Side-chain swaps in a minibinder against a retrotransposon gag domain-containing protein

The target was a retrotransposon gag domain-containing protein from Acanthomorphata.

Target sequence: MAKFTPPEQFDFSKPEAWPDWKGRFGRYRVASRLTEDDETVQVNALIYSMGAEAEHIFKSFTFNNATDGDKYNIVMAKFDEHFIPKRNVIYERAKFHSSSQLPGESVEAFVRQLYELAENCDFGAQKDEQKRDRIVIGIRDKQVSQKLQMKSICPFSWSHIQVTS

Starting minibinder: QEFRSSEEIIEFFRDRAREFKKKRKEGKMSEEEFRREIEYVLLALIAEFFGKMSDDVLFKLFRIYDEAVQ

Modelled complex:
Amino acid sequence: MAKFTPPEQFDFSKPEAWPDWKGRFGRYRVASRLTEDDETVQVNALIYSMGAEAEHIFKSFTFNNATDGDKYNIVMAKFDEHFIPKRNVIYERAKFHSSSQLPGESVEAFVRQLYELAENCDFGAQKDEQKRDRIVIGIRDKQVSQKLQMKSICPFSWSHIQVTS
Amino acid sequence: QEFRSSEEIIEFFRDRAREFKKKRKEGKMSEEEFRREIEYVLLALIAEFFGKMSDDVLFKLFRIYDEAVQ
Repeated sequence: MAKFTPPEQFDFSKPEAWPDWKGRFGRYRVASRLTEDDETVQVNALIYSMGAEAEHIFKSFTFNNATDGDKYNIVMAKFDEHFIPKRNVIYERAKFHSSSQLPGESVEAFVRQLYELAENCDFGAQKDEQKRDRIVIGIRDKQVSQKLQMKSICPFSWSHIQVTS
Repeated sequence: QEFRSSEEIIEFFRDRAREFKKKRKEGKMSEEEFRREIEYVLLALIAEFFGKMSDDVLFKLFRIYDEAVQ
């Protein structure tokens, strides 16, 4: 009978890899039927599979209720919070704001890259505004960008176009 | 109101692209003018409708633009 092995230990020196590692552990958890075990067993399997440094990190967590440390989804959320702040938001935002369409690059490829960069920038409620503005600014033809920036936001009559959510 | 408004954005952009392609073919618009005018329409649509149209519609506009200036 084939048994599923947990993913290899998490590389704590690369916190940006956490979403991928978490995803692989999640697949292992379902495939091995770990989801049917008590949550304490699931939390222990998670921490053990992550590697020795996970125990030290887990001990640093604070919980609203004494039993929360035995609840898989709560513990996972704590690890999510732990690894997300290790991203350098200033650096990620600098990469986003310096991004421009490259020679020979399609607009679709440029914009897909912007969307990926924006996910690491923690823009919050302004994420759509930041993406919109960077698309306009980052386009290859500066004359078109400057022309649009100098005009009001509505250079055409859009009354005949209605967008529904 | 109109339940096809996102299709109207795509049709509007396609119509503008066809208009500019016709002018280029007739010698009334240079290749560089063509690229600038179609890019201007695309960015004006982005400036007005970003966040108000789905990503599916948005990337269709990008694809139409990329194919037109290829």

Every structure and every effect on binding described here was predicted by computation, and none was measured.

1. The starting binder served as the working design and received E37D and F59L together. E37, on helix 2, had no stable partner, while F59, on helix 3, lay against the target's E108, V111, R112 and Y115. The pair ranked far worse and was dropped. The model could no longer place the binder with confidence. Loss of the well-packed ring seemed the likelier cause, although the two swaps were not separated.

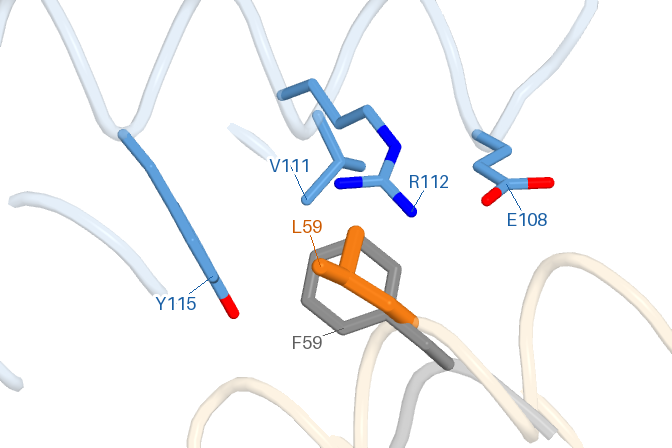
F59L beside target E108, V111, R112 and Y115, with the old side chain in gray, the new one in orange and target residues in blue. In every panel, a dashed line is a polar contact in that particular model; some don't hold up in repeat predictions, and the text doesn't count them.

2. F62V changed a helix 3 phenylalanine that touched the target's V107, E108 and V111. The result was more likely to bind, by the model, and became the working design. Valine kept V107 and E108 but let go of V111. Elsewhere, binder L58 reached target Y115 and binder I9 left target V163. The smaller side chain may have let helix 3 settle more comfortably onto the target.

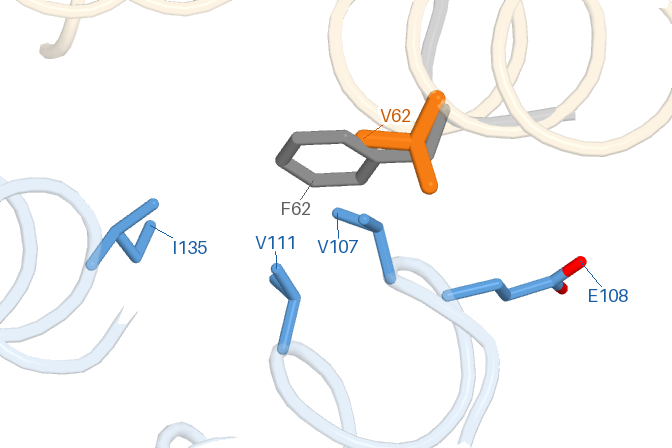
F62V with target residues V107, E108, V111 and I135.

3. On helix 2, F50M replaced a ring that sat among the target's Y115, D128, K131, R132 and I135. This was a predicted loss, so F50 stayed. Methionine reached the same residues except D128, and binder R36 gained a hydrogen bond to target Q143. A broad, rigid ring probably fitted the tyrosine and the carbon stretches of the charged side chains better than a flexible chain did.

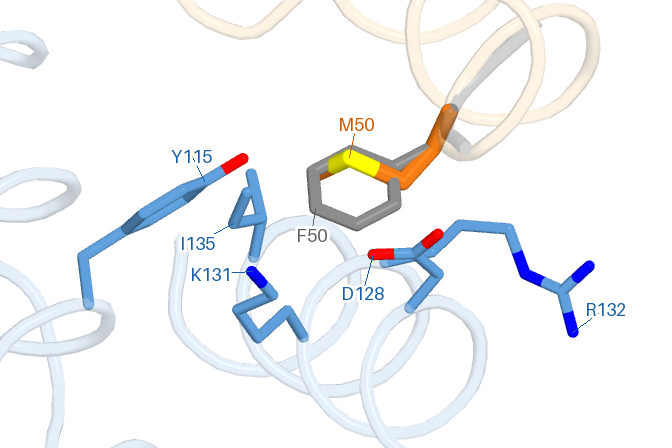
F50M among target residues Y115, D128, K131, R132 and I135.

4. Y40F removed the hydroxyl from a helix 2 tyrosine in contact with the target's V144, K147, L148, P155 and F156. The ranking hardly moved, and the swap was not kept. Phenylalanine held only V144 and K147, while binder R4 met target T164 and binder R36 hydrogen-bonded to target Q143. Either the hydroxyl and the lost contacts mattered little, or the new contacts made up for them.

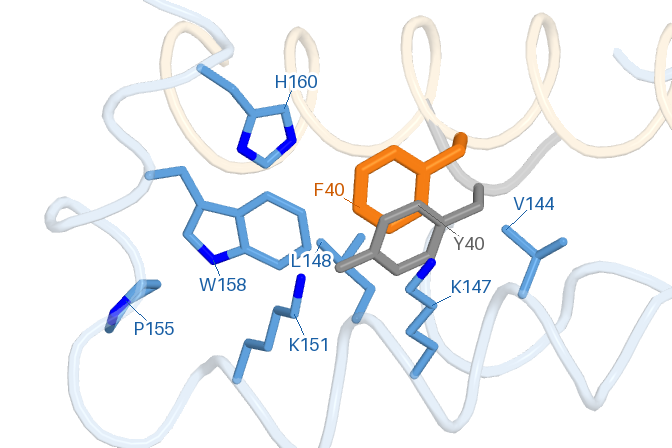
Y40F with nearby target residues, including V144, K147, L148 and P155.

5. I10V and F12W were made together on helix 1, where I10 had no lasting contact and F12 leaned on the target's W158. The variant was about as likely to bind, by the model, and the working design stood. Neither new residue engaged the target steadily. The binder shifted, bringing its L45 against target F156 and its R36 into a hydrogen bond with target Q143, which may have offset the contact lost at position 12.

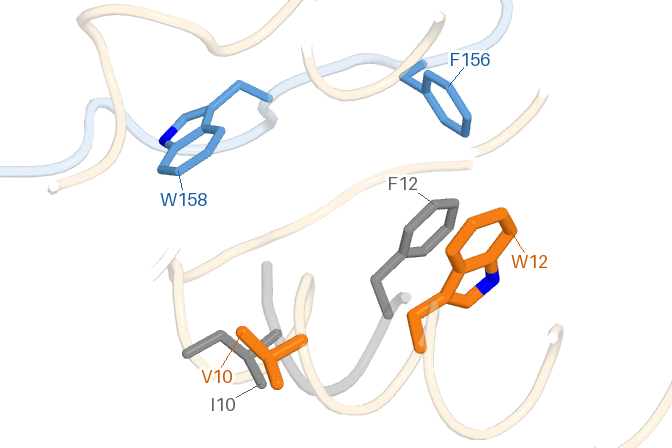
F12W and I10V with target residues F156 and W158.

6. E8H exchanged a helix 1 glutamate that only grazed the target's I161 and Q162. It brought neither a predicted gain nor a loss, and E8 was retained. Histidine just brushed target V163, suggesting a position too peripheral for its charge or shape to count for much.

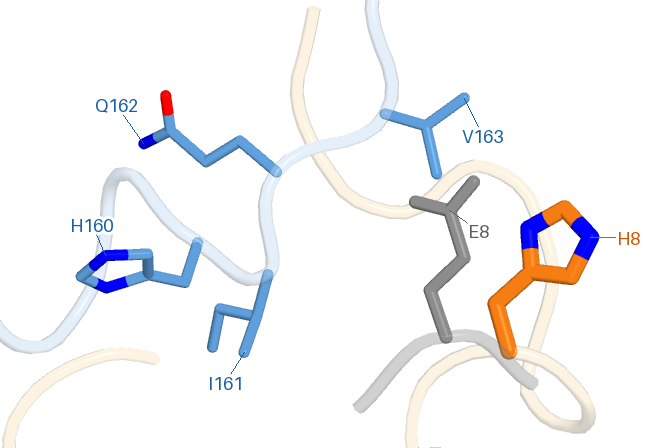
E8H near target residues H160, I161, Q162 and V163.

7. This trial combined E37K and G51L on helix 2. E37 had no regular partner, and G51 came just within reach of the target's D128. The design ranked better, and both swaps entered the working design. L51 lay against target D128 and E129, the binder moved, and its R36 left target V144. Leucine plausibly filled a gap, and it also favors a helix more than glycine does. K37 made no stable contact, but its reversed charge could have contributed.

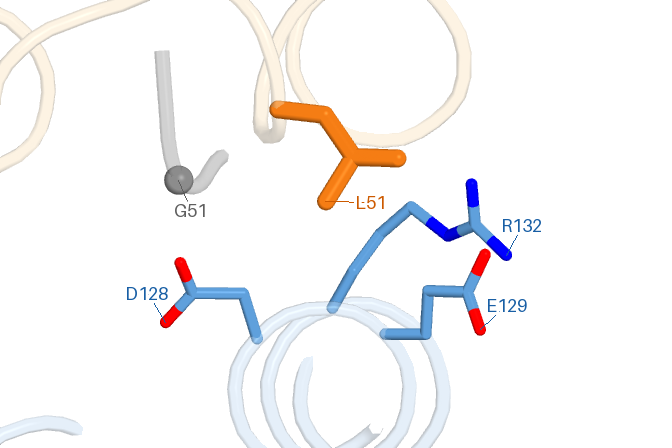
G51L beside target residues D128, E129 and R132.

8. E2Y was paired with D66P. E2, in the binder's opening loop, touched target S159. D66, on helix 3, rested on the target's S106 and V107 and hydrogen-bonded to the backbone of V107 and E108, despite the nearby negative charge of E108. A large predicted loss followed, and both swaps were discarded. Y2 met target H160, P66 had no steady contact, and in the shifted complex binder F59 lost target E108. Proline cannot make aspartate's hydrogen bonds and tends to distort a helix, so it was the stronger suspect, though E2Y could not be cleared.

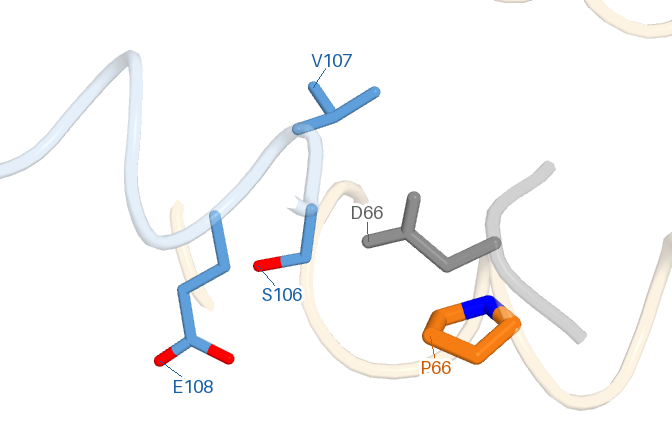
D66P with target residues S106, V107 and E108.

9. I9Y and D55L came together. I9 by then had no persistent contact, whereas D55, on helix 3, lay against the target's Y115 and hydrogen-bonded to it. By the model, this variant was far less likely to bind, and it was set aside. The binder shifted, and L55 still touched Y115 but without the hydrogen bond. That loss may have been costly. Y9 found no partner on the target, though its bulk could have disturbed the binder's own packing.

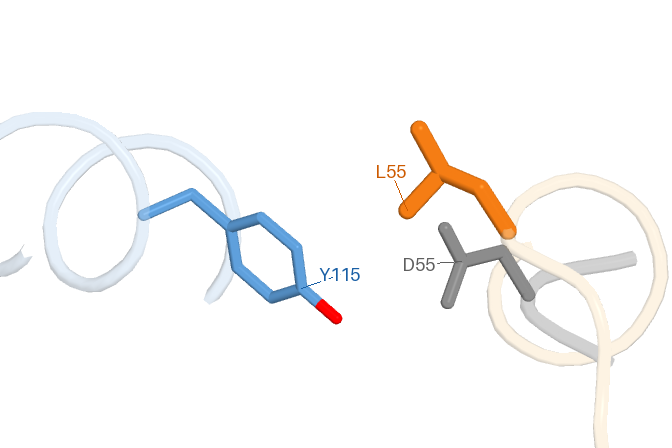
D55L beside target residue Y115.

10. I9V shortened the same helix 1 isoleucine, which had no steady hold on the target. The design ranked about the same, and I9 remained. Valine likewise stayed out of the interface, although the binder moved. The position apparently tolerated a slightly smaller aliphatic side chain.

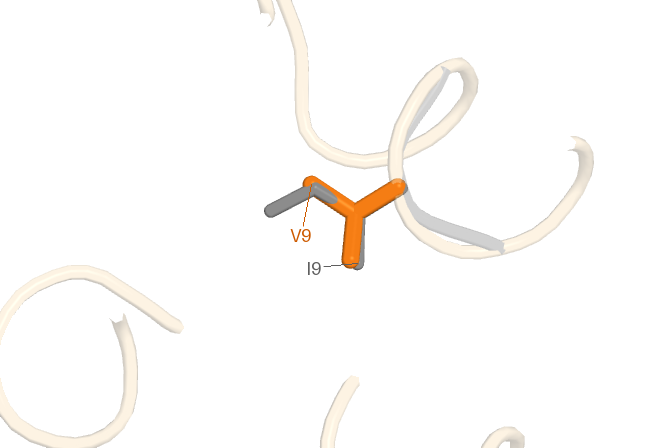
I9V, with the old binder laid onto the new pose and no target residue close enough to draw.

11. K52L replaced a helix 2 lysine that touched the target's I161. The prediction was essentially unchanged, so the working design kept K52. Leucine contacted target V163 instead, which looked like an even trade of one nonpolar contact for another, with little role for the charge.

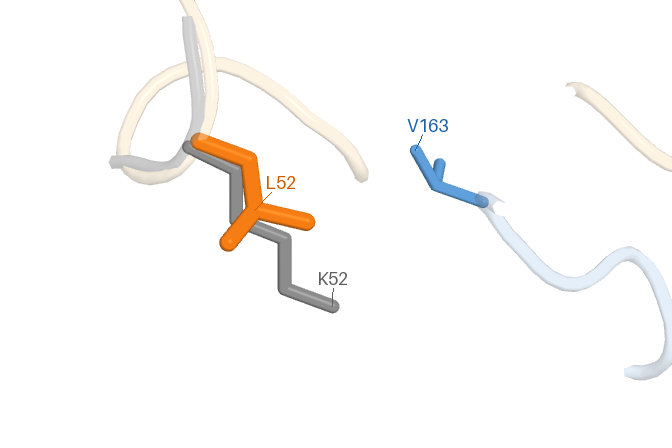
K52L near target V163, with the old binder laid onto the new pose.

12. L51Y put an aromatic ring where leucine had rested on the target's D128 and E129. It ranked far worse, and leucine stayed. Tyrosine kept D128 and hydrogen-bonded to the backbone of E129, and binder Q1 reached target W158. However, the binder shifted and its F50 came away from target Y115 and I135. The ring was probably too large for the site, making its new bond at the expense of its neighbor's packing.

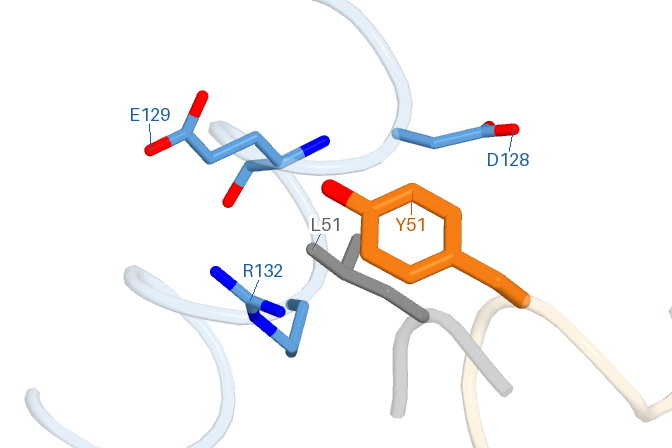
L51Y with target residues D128, E129 and R132.

13. D55G removed the side chain that touched and hydrogen-bonded to the target's Y115. The model made this design less likely to bind, and it was not carried forward. Glycine had no lasting contact and may also have loosened helix 3. Both the glycine and the earlier leucine variant lacked the hydrogen bond, which pointed to a useful polar interaction here.

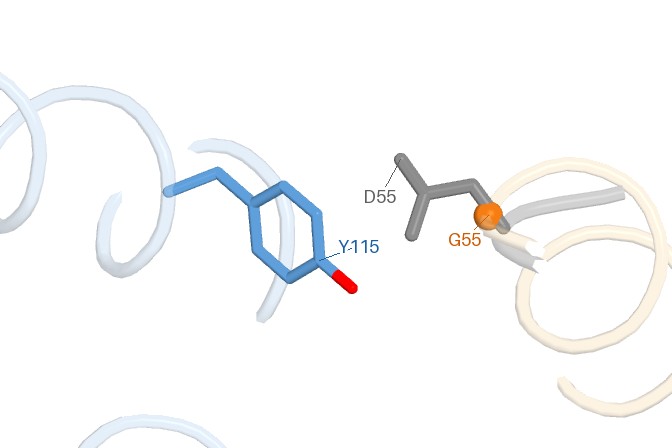
D55G next to target residue Y115.

14. F59M altered the helix 3 ring that in the working design covered the target's E108, V111 and R112. The outcome was a predicted loss, and F59 was kept. Methionine held V111 and R112 but lost E108 as the binder moved. As with the leucine variant in the first trial, a nonaromatic chain seemed unable to cover this stretch of target helix as phenylalanine did.

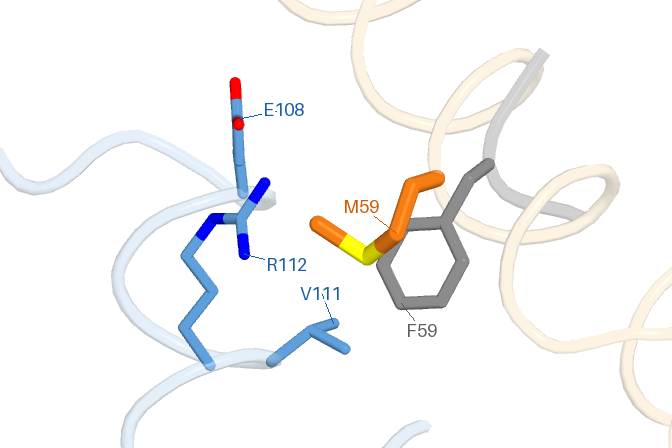
F59M against target residues E108, V111 and R112.

15. S5P was combined with D66N. The loop residue S5 had no stable contact at this stage, while D66 still sat on the target's S106 and V107 and bonded to the backbone of V107 and E108. The pair ranked far worse and was abandoned. No reliable placement emerged, leaving no contacts to inspect. A carboxylate suits the exposed backbone amides at the start of a helix, and neutral asparagine may have capped them less well, but the proline could also have been responsible.

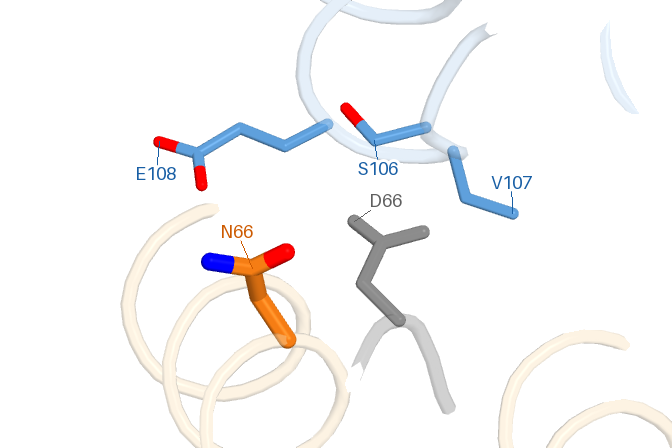
D66N beside target residues S106, V107 and E108.

16. Q1N shortened the binder's first residue, which touched the target's F156 and shared a backbone-to-backbone hydrogen bond with target S157. The ranking stayed about level, and Q1 was left in place. In a shifted complex, asparagine only skimmed the target from S157 to I161. Contacts made by this presumably mobile chain end appeared to be worth little.

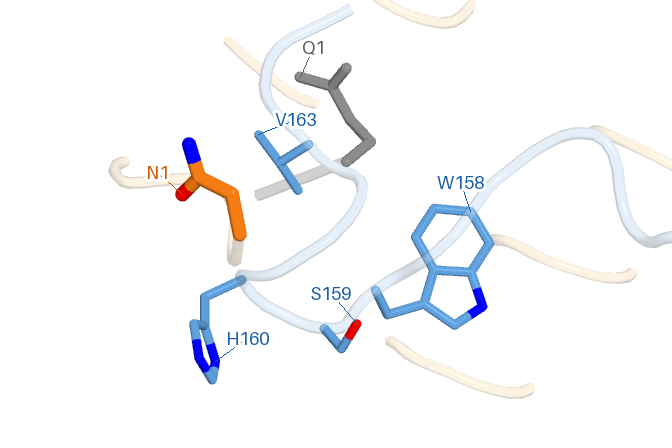
Q1N near target W158, S159, H160 and V163, with the old binder laid onto the new pose.

17. E39L replaced a helix 2 glutamate lying against the target's I139 and R140. This was a predicted gain, and the swap joined the working design. Leucine touched target I139, D141 and V144, and as the binder shifted, its R36 settled against target Q143 and V144. A nonpolar side chain probably suited I139 and V144 better, and it also removed a negative charge from the neighborhood of D141.

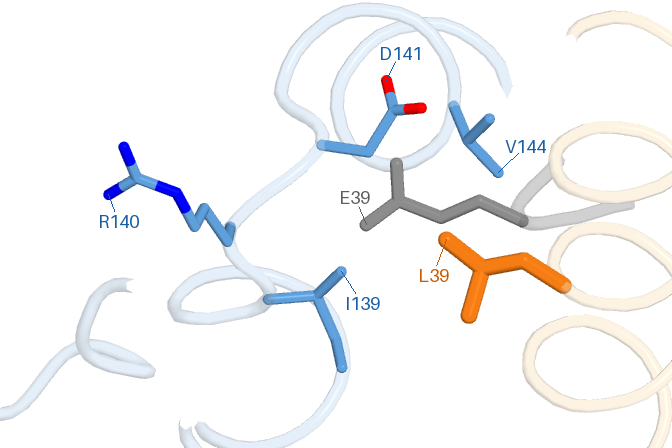
E39L with target residues I139, R140, D141 and V144.

The best design overall carried E37K, E39L, G51L and F62V. It ranked far better than the starting binder, and its interface was predicted with confidence.

Final sequence: QEFRSSEEIIEFFRDRAREFKKKRKEGKMSEEEFRRKILYVLLALIAEFFLKMSDDVLFKLVRIYDEAVQ

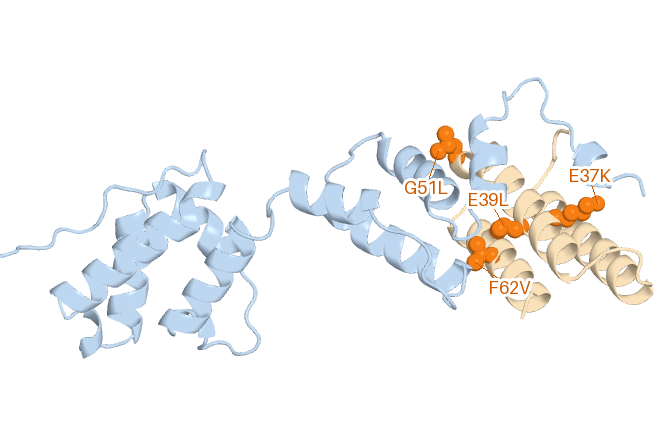
The whole final complex, with the target in pale blue, the binder in pale orange and side chains that differ from the start as orange spheres.

The predictions favored an interface carried by the binder's helices 2 and 3. On helix 2, they preferred leucine at 39 against target I139 and V144, and phenylalanine at 50 among target Y115, R132 and I135. Leucine at 51, which arrived together with K37, suited target D128 and E129 far better than tyrosine. Either tyrosine or phenylalanine served at 40. In the final model, binder R36 also formed a salt bridge with target D141, and binder F12, A44, L45 and F49 gathered around target W158, although none of these was tested alone.

On helix 3, the predictions favored aspartate at 55 to hydrogen-bond with target Y115, phenylalanine at 59 across target E108, V111 and R112, and a compact valine at 62 beside target V107. Aspartate at 66, bonded to the backbone of target V107 and E108, also looked worth keeping, though that evidence came only from paired swaps. The swaps tried at binder positions 1, 8 and 52 made little difference. The changes to avoid, by the model, were flexible chains in place of the rings at 50 and 59, a bulky ring at 51, and replacement of the aspartates at 55 and, probably, 66.